# Designing a nanobody against a Sinorhizobium BON domain protein

The starting design is a nanobody that lies against a mostly helical surface of a BON domain-containing protein from Sinorhizobium.

Target sequence, possibly a single domain: MILVTHDPSRQNCQGSDSASLIASVRCAIASEVPFDVTNLSYRVLGDSIVIEGNVVKRSDAELIHRIAEDIAGQGRVIMRVGGINH

Starting nanobody: QVQLVESGGGVVQAGGSLRLSCAASGSDISNYFMAWYRQAPGNVRRLVAAISSRNGNTNYEDSVRGRFTISRDNAENTVSLQMNSLKPEDTAIYYCNVLSVDYDTGSVSSSWGQGTQVTVSS

Computed backbone of the complex, before any changes:
Amino acid sequence: MILVTHDPSRQNCQGSDSASLIASVRCAIASEVPFDVTNLSYRVLGDSIVIEGNVVKRSDAELIHRIAEDIAGQGRVIMRVGGINH
Amino acid sequence: QVQLVESGGGVVQAGGSLRLSCAASGSDISNYFMAWYRQAPGNVRRLVAAISSRNGNTNYEDSVRGRFTISRDNAENTVSLQMNSLKPEDTAIYYCNVLSVDYDTGSVSSSWGQGTQVTVSS
């Protein structure tokens, strides 16, 4: 219920306490990529982060993956991000 | 290749202060993403504070906002974390991290320090 009244995807590098790994990964991505990532969603699945959504280029998805793995750990990122254009 | 050395950790009573410092060598980090993370036993490493490479904006974990201040000194090639009003729940290993993104090549370059222990006693 608390998360329903808060939209952390818009401005805040920090999420709720239950999403601290997500907040860390989201902050690094939002801070460091030169393209819009506000439509990405993040959730925890076991020991991994799942990142979902769309970006313009496949290479942008690859960059997101590399940043996320740096923070979360190798093999701990599941990408479900498609490219809109190539 | 950037090498990072943290210092300033230790044992302090609740309500006290510590200043962590992270000295970089090997490259100039003035345009890097710079961050402090912490990891308590049995927990994942989580962001404490960061400086964005693009605009220099600072961001803080909600539980430390108003108590901790991240800063950088480009002349000394360092990033620091001033920690005031320390609480027992701030006890953790603190890690310095710098990250550089080269969008043209798709490269991500990062370095992590070895960590410095901060212990806050009641």

The nanobody's CDR1 and CDR2 loops meet the target around Ser31 and Glu32, while CDR3 reaches target Pro34 and the helix carrying Leu63 to Asp70. Framework residues rest near target Ser20 and Ser24. Numbering is sequential along each chain and follows no antibody scheme.

All structures and shifts in binding here are a model's predictions, not laboratory measurements. Every change is made in the nanobody, and each mutant is compared with the parent, the best design so far.

## 1. Ser109→Lys

Ser109 in CDR3 has no lasting contact with the target. What does lysine do here?

Prediction: The modelled interface is essentially unchanged, and the parent stays. Lysine finds no steady partner either, which probably explains why its charge matters little.

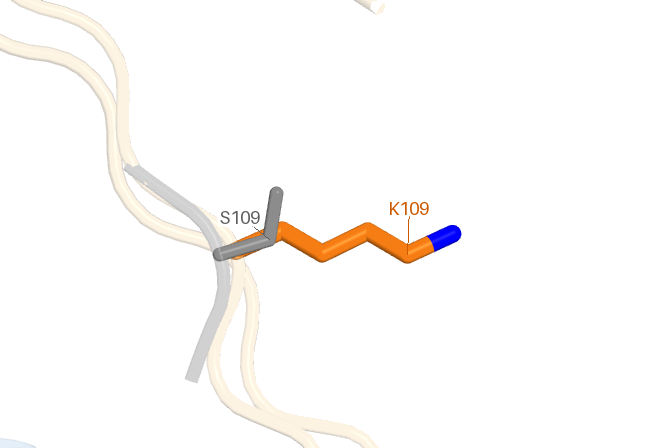
Ser109→Lys, with the parent laid onto the mutant's pose, the old side chain gray and the new orange; target residues, otherwise blue, are too distant to draw. Here and below, any dashes link polar atoms that lie close in one sampled model; some don't hold up in repeat predictions, and the text doesn't count them.

## 2. Ser52→Phe

Ser52 in CDR2 hydrogen-bonds to target Ser31. How does phenylalanine fare?

Prediction: The change is expected to hurt and is dropped. The model cannot place this mutant reliably. Phenylalanine has no hydroxyl for the bond, and its ring may crowd the site.

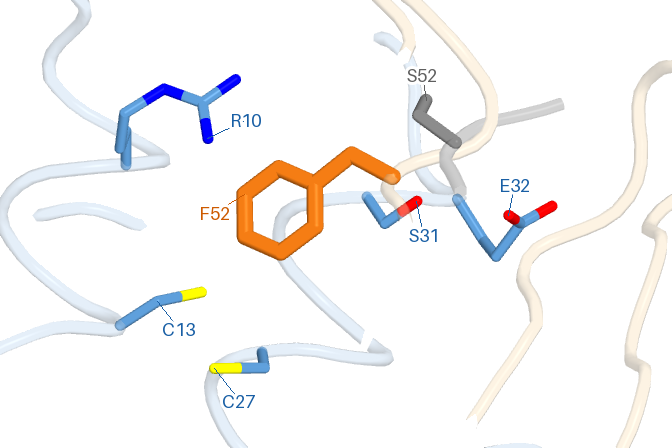
Ser52→Phe with target Cys27, Ser31 and Glu32.

## 3. Ser107→Arg

Ser107 in CDR3 only grazes target Arg66. What if it becomes arginine?

Prediction: Binding is about as likely as before, by the model, so the parent stays. Arg107 also just brushes Arg66, suggesting a peripheral position. Nanobody Arg54 gains contact with target Glu32 and Pro34, without evident benefit.

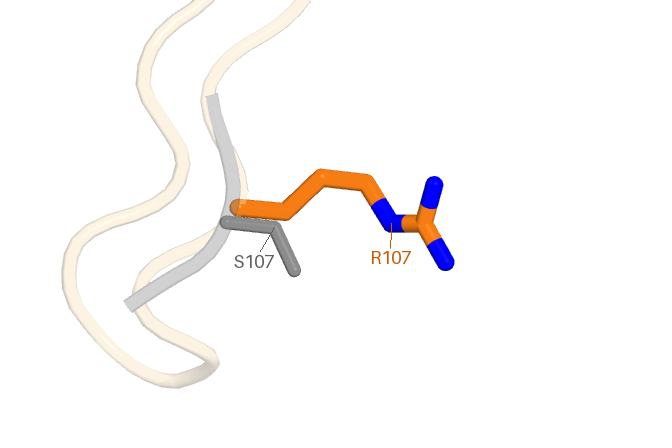
Ser107→Arg, with no target residue near enough to draw.

## 4. Tyr103→His

Tyr103 in CDR3 lies against target Pro34, Phe35, Asp60 and Leu63, and hydrogen-bonds to Asp60. How does histidine compare?

Prediction: The modelled interface deteriorates, and the change is dropped. Histidine touches only Pro34, probably because its smaller, polar ring suits this largely nonpolar patch poorly.

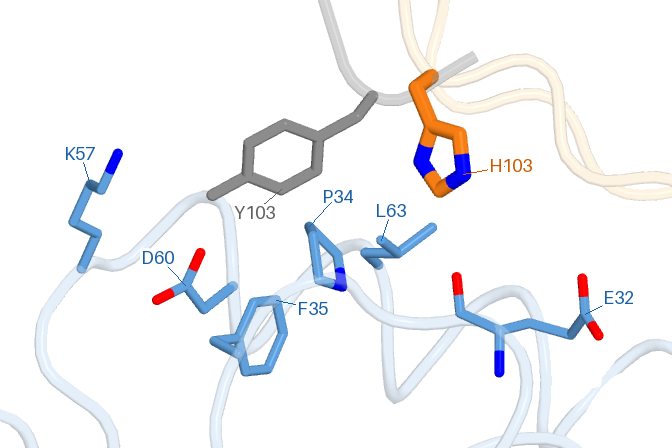
Tyr103→His with target Pro34, Phe35, Asp60 and Leu63.

## 5. Tyr103→Val

What if valine replaces the same tyrosine, which spans target Pro34, Phe35, Asp60 and Leu63?

Prediction: This mutant is more likely to bind, by the model, and becomes the parent. Valine gives up Phe35 and Asp60 but holds Pro34 and Leu63. Since histidine loses Leu63, nonpolar contact with that pair may matter more than the Asp60 bond.

Adjustments elsewhere could contribute. Nanobody Leu99 meets target Asp70, and the nanobody's Arg45 backbone bonds to target Ser20. Nanobody Ser52 trades its hydrogen bond to target Ser31 for packing, and nanobody Leu47 loses its backbone bond to target Ser24.

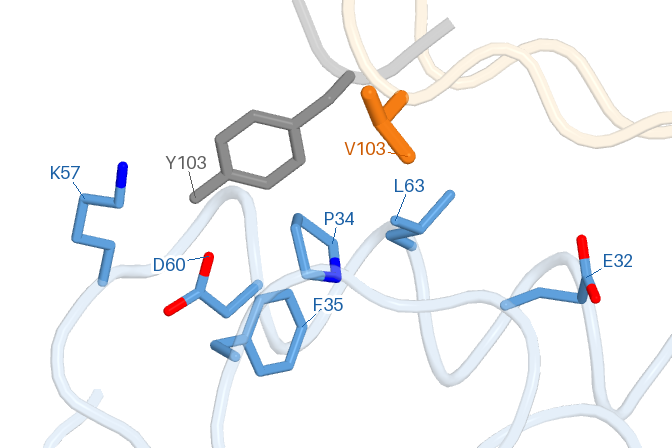
Tyr103→Val with target Pro34, Phe35, Asp60 and Leu63.

## 6. Phe33→Tyr

In the new parent, Phe33 in CDR1 covers target Cys27, Ala28, Ser31 and Glu32. What follows from adding a hydroxyl?

Prediction: The modelled interface improves greatly, and the parent now carries both Tyr33 and Val103. The ring covers the same residues, while the bond from nanobody Arg45 to target Ser20 disappears. A hydroxyl may suit these partly polar surroundings, but the contacts do not explain so large a gain.

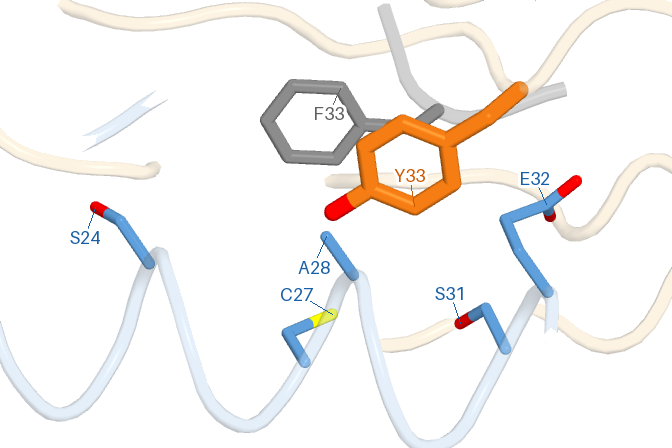
Phe33→Tyr with target Cys27, Ala28, Ser31 and Glu32.

## 7. Tyr33→Ser

Tyr33 lies along the target helix from Cys27 to Glu32. What happens with serine, a hydroxyl without the ring?

Prediction: The change is predicted to destabilize the complex severely, so tyrosine stays. No dependable binding arrangement emerges. Serine is probably too short to replace the ring's broad contact.

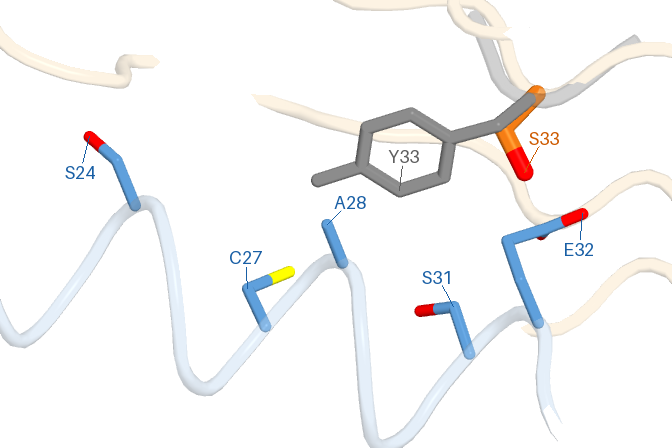
Tyr33→Ser laid onto the parent's pose, with target Cys27, Ala28, Ser31 and Glu32.

## 8. Ser110→His

Ser110 in CDR3 hydrogen-bonds to target Asp70. What does histidine do in its place?

Prediction: It is expected to hurt badly and is not kept. Histidine both bonds to and presses against Asp70, and nanobody Asn97 and Trp112 add bonds to that residue. However, nanobody Tyr33 loses target Cys27, and nanobody Arg54 loses target Val33. The extra bulk may disturb the fit elsewhere despite the added hydrogen bonds.

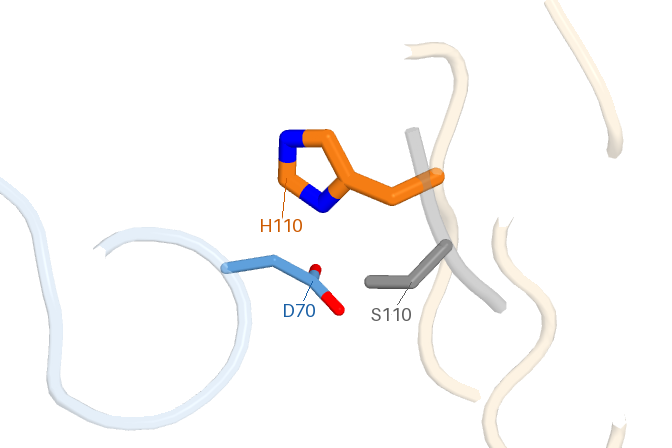
Ser110→His with target Asp70.

## 9. Ser110→Thr

Threonine adds a methyl group beside the hydroxyl that Ser110 offers target Asp70. How does it fare?

Prediction: By the model, this mutant is far less likely to bind, and serine stays. Threonine touches Asp70 without the hydrogen bond, and nanobody Val101 loses target Glu32. The branch may turn the hydroxyl away in a site with little spare room.

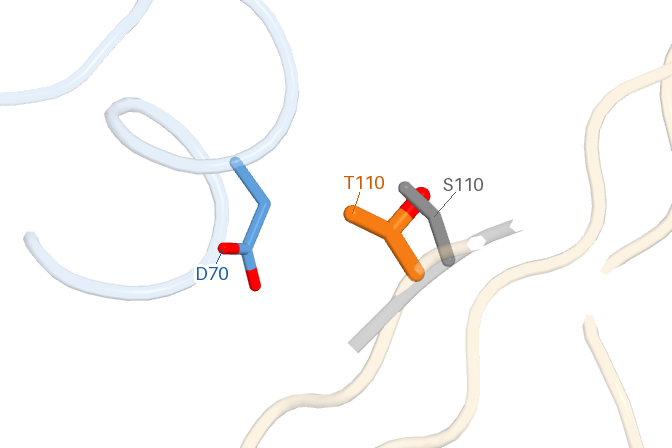
Ser110→Thr with target Asp70.

## 10. Val108→Trp

Val108 in CDR3 sits against target Arg66, Ile67 and Asp70. What does tryptophan's larger surface bring?

Prediction: The modelled interface deteriorates sharply, so valine stays. The model finds no convincing placement, plausibly because the double ring cannot fit against the helix.

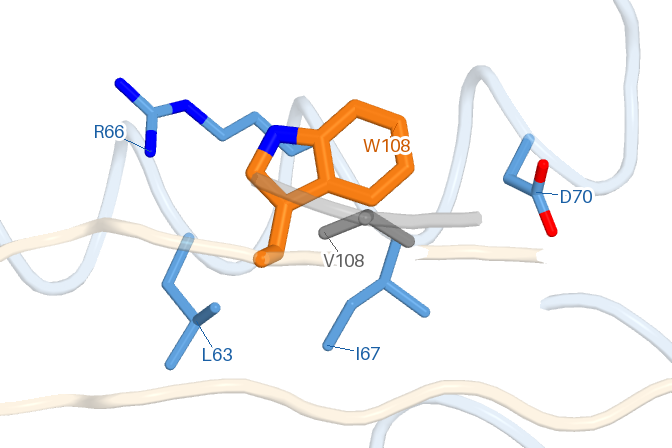
Val108→Trp with target Leu63, Arg66, Ile67 and Asp70.

## 11. Leu99→Phe

Leu99 in CDR3 rests on target Asp70. How does an aromatic ring compare?

Prediction: Phenylalanine is expected to hurt considerably and is dropped. It contacts target Ala28, Glu32 and Ile67 instead, while nanobody Tyr33, Tyr37 and Ser52 lose packing against target Cys27, Ser24 and Ser31, respectively. The rigid ring may wedge its neighbours away from that helix.

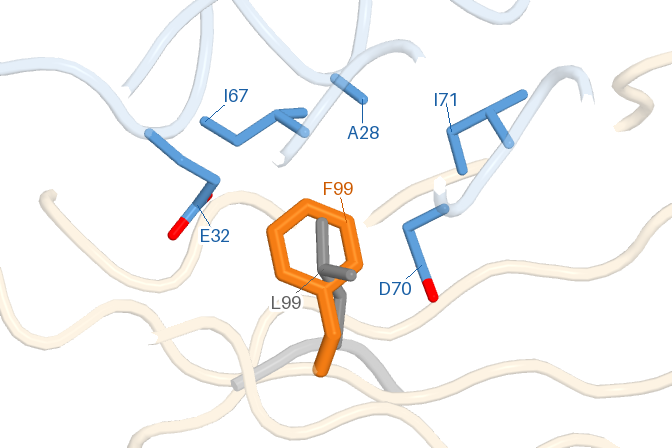
Leu99→Phe with target Ala28, Glu32, Ile67 and Asp70.

## 12. Ser109→Asn

In this parent, Ser109 lightly brushes target Asp70. What does asparagine do?

Prediction: Binding becomes less likely, by the model, and serine stays. Asparagine makes the same glancing contact, which leaves the result unexplained locally. Lost packing in CDR2, including nanobody Arg54 against target Glu32 and Val33, may contribute.

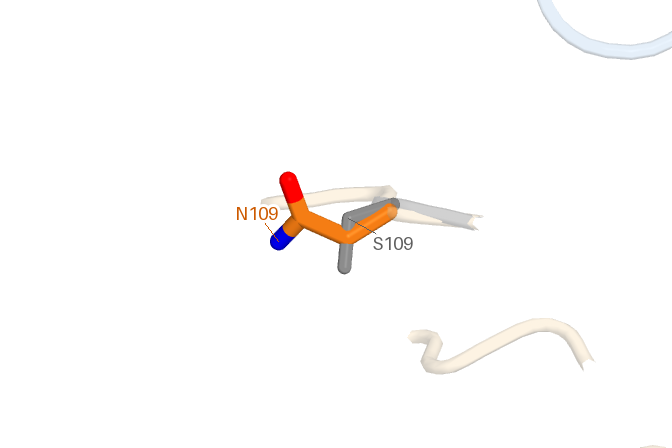
Ser109→Asn, with the parent laid onto the mutant's pose and no target residue near enough to draw.

## 13. Ser110→Lys

Ser110 bonds to the negatively charged target Asp70. What happens with a positive side chain?

Prediction: Lysine is predicted to destabilize the complex strongly and is dropped. It lies against Asp70 and bonds to its backbone, forming no salt bridge. Nanobody Leu99 and Arg46 lose their packing against target Asp70 and Ser20, respectively. Like histidine and threonine, lysine may be too large here.

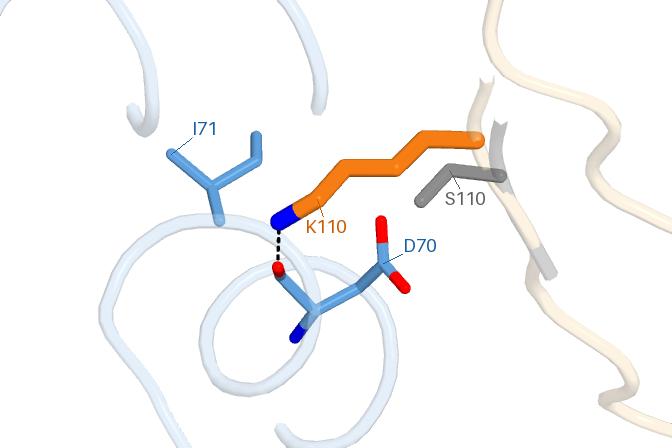
Ser110→Lys with target Asp70 and Ile71.

## 14. Tyr33→Val

Tyr33 covers target Cys27, Ala28, Ser31 and Glu32. How does a compact nonpolar residue compare?

Prediction: The mutant is much less likely to bind, by the model, so tyrosine stays. As with serine, its placement is uncertain. Neither a hydroxyl nor hydrophobicity alone seems to replace the aromatic ring.

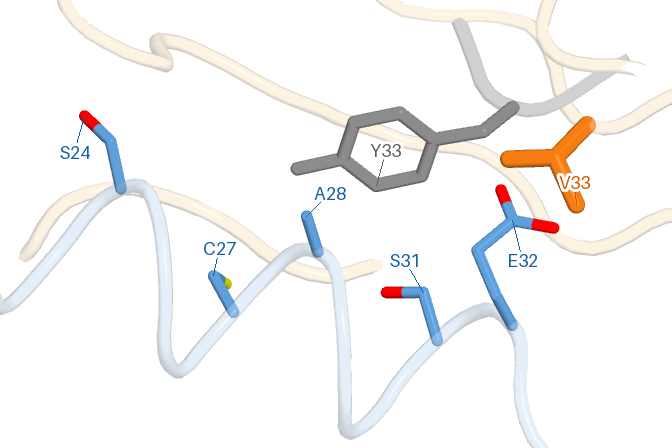
Tyr33→Val with target Cys27, Ala28, Ser31 and Glu32.

## 15. Ser53→Arg

Ser53 in CDR2 hydrogen-bonds to target Glu32 through both backbone and side chain. What does arginine do?

Prediction: The modelled interface deteriorates greatly, and the parent stays. A salt bridge to Glu32 replaces those bonds, but the nanobody shifts, losing framework packing at target Ser20, Ser24 and Cys27. Accommodating the long side chain probably costs more than the charge pair returns.

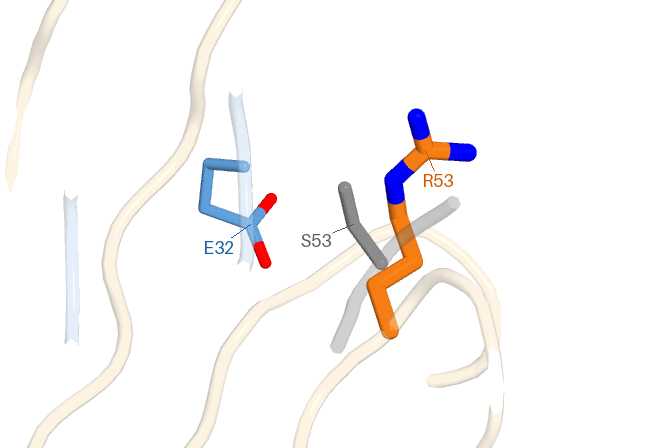
Ser53→Arg with target Glu32.

## 16. Val108→Ala

Val108 meets target Arg66, Ile67 and Asp70. What follows from trimming it to alanine?

Prediction: The change is expected to hurt severely and is dropped. Alanine only skims target Leu63, Arg66 and Ile67, and the nanobody moves, losing some CDR1 and CDR2 packing. Together with tryptophan, this suggests a site sized for valine.

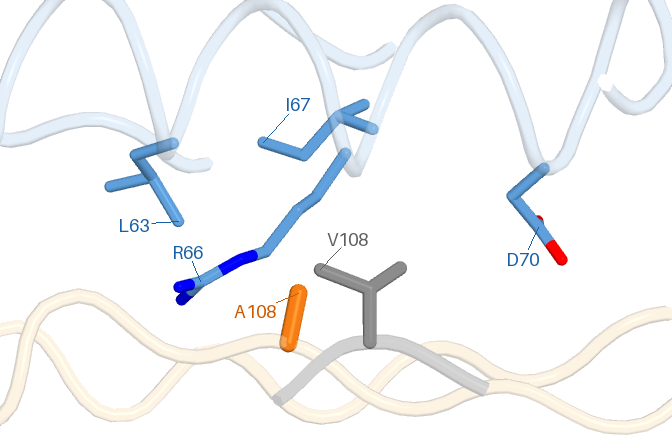
Val108→Ala with target Leu63, Arg66, Ile67 and Asp70.

## 17. Leu99→Gly

Leu99 touches target Asp70. What if its side chain is removed?

Prediction: Glycine is predicted to destabilize the complex greatly, so leucine stays. The model settles on no reliable arrangement. Glycine may leave a cavity and loosen CDR3, where phenylalanine seems to overfill the space.

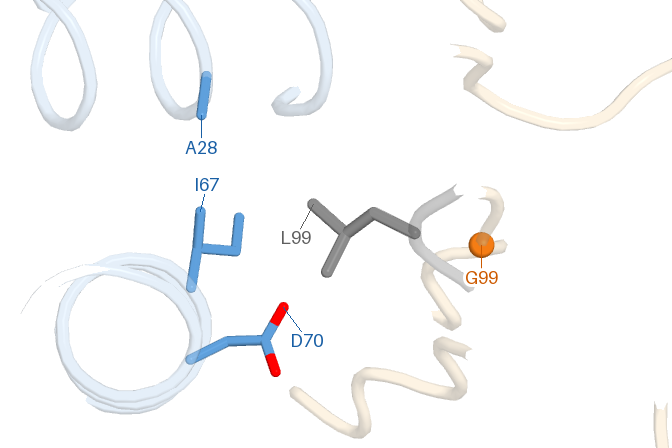
Leu99→Gly with target Ala28, Ile67 and Asp70.

## What this target wants from a binder

The best design carries Phe33→Tyr and Tyr103→Val. By the model, it is far more likely to bind than the starting design, and its interface is predicted with confidence.

Final nanobody: QVQLVESGGGVVQAGGSLRLSCAASGSDISNYYMAWYRQAPGNVRRLVAAISSRNGNTNYEDSVRGRFTISRDNAENTVSLQMNSLKPEDTAIYYCNVLSVDVDTGSVSSSWGQGTQVTVSS

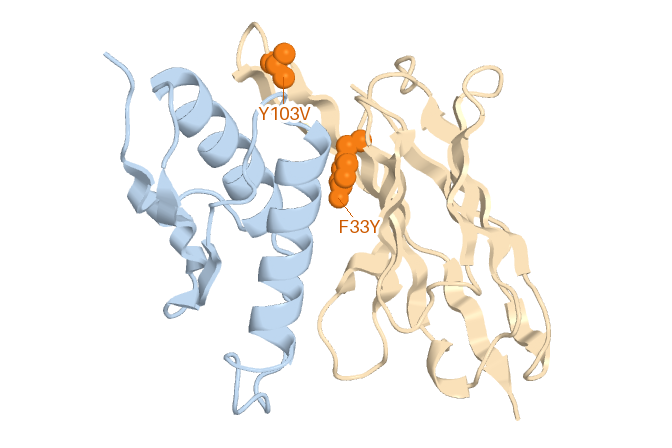
The final complex, with the target pale blue, the nanobody pale orange, and Phe33→Tyr and Tyr103→Val as orange spheres.

Around target Cys27 to Glu32, the predictions favor an aromatic ring at nanobody position 33, preferably tyrosine. Beside it, they favor small hydrogen-bonding serines at 52 and 53, facing target Ser31 and Glu32.

In CDR3, they favor aliphatic side chains of moderate size: Val103 against target Pro34 and Leu63, Val108 against target Arg66, Ile67 and Asp70, and Leu99 beside Asp70. Nanobody Ser110 supplies a small hydroxyl for bonding to that same aspartate. The changes tried at peripheral positions 107 and 109 bring no predicted gain.

The predictions argue against removing the ring at nanobody position 33, enlarging the serines at 52, 53 or 110, or markedly resizing 99 or 108. A new hydrogen bond or salt bridge is not expected to help when it costs packing elsewhere.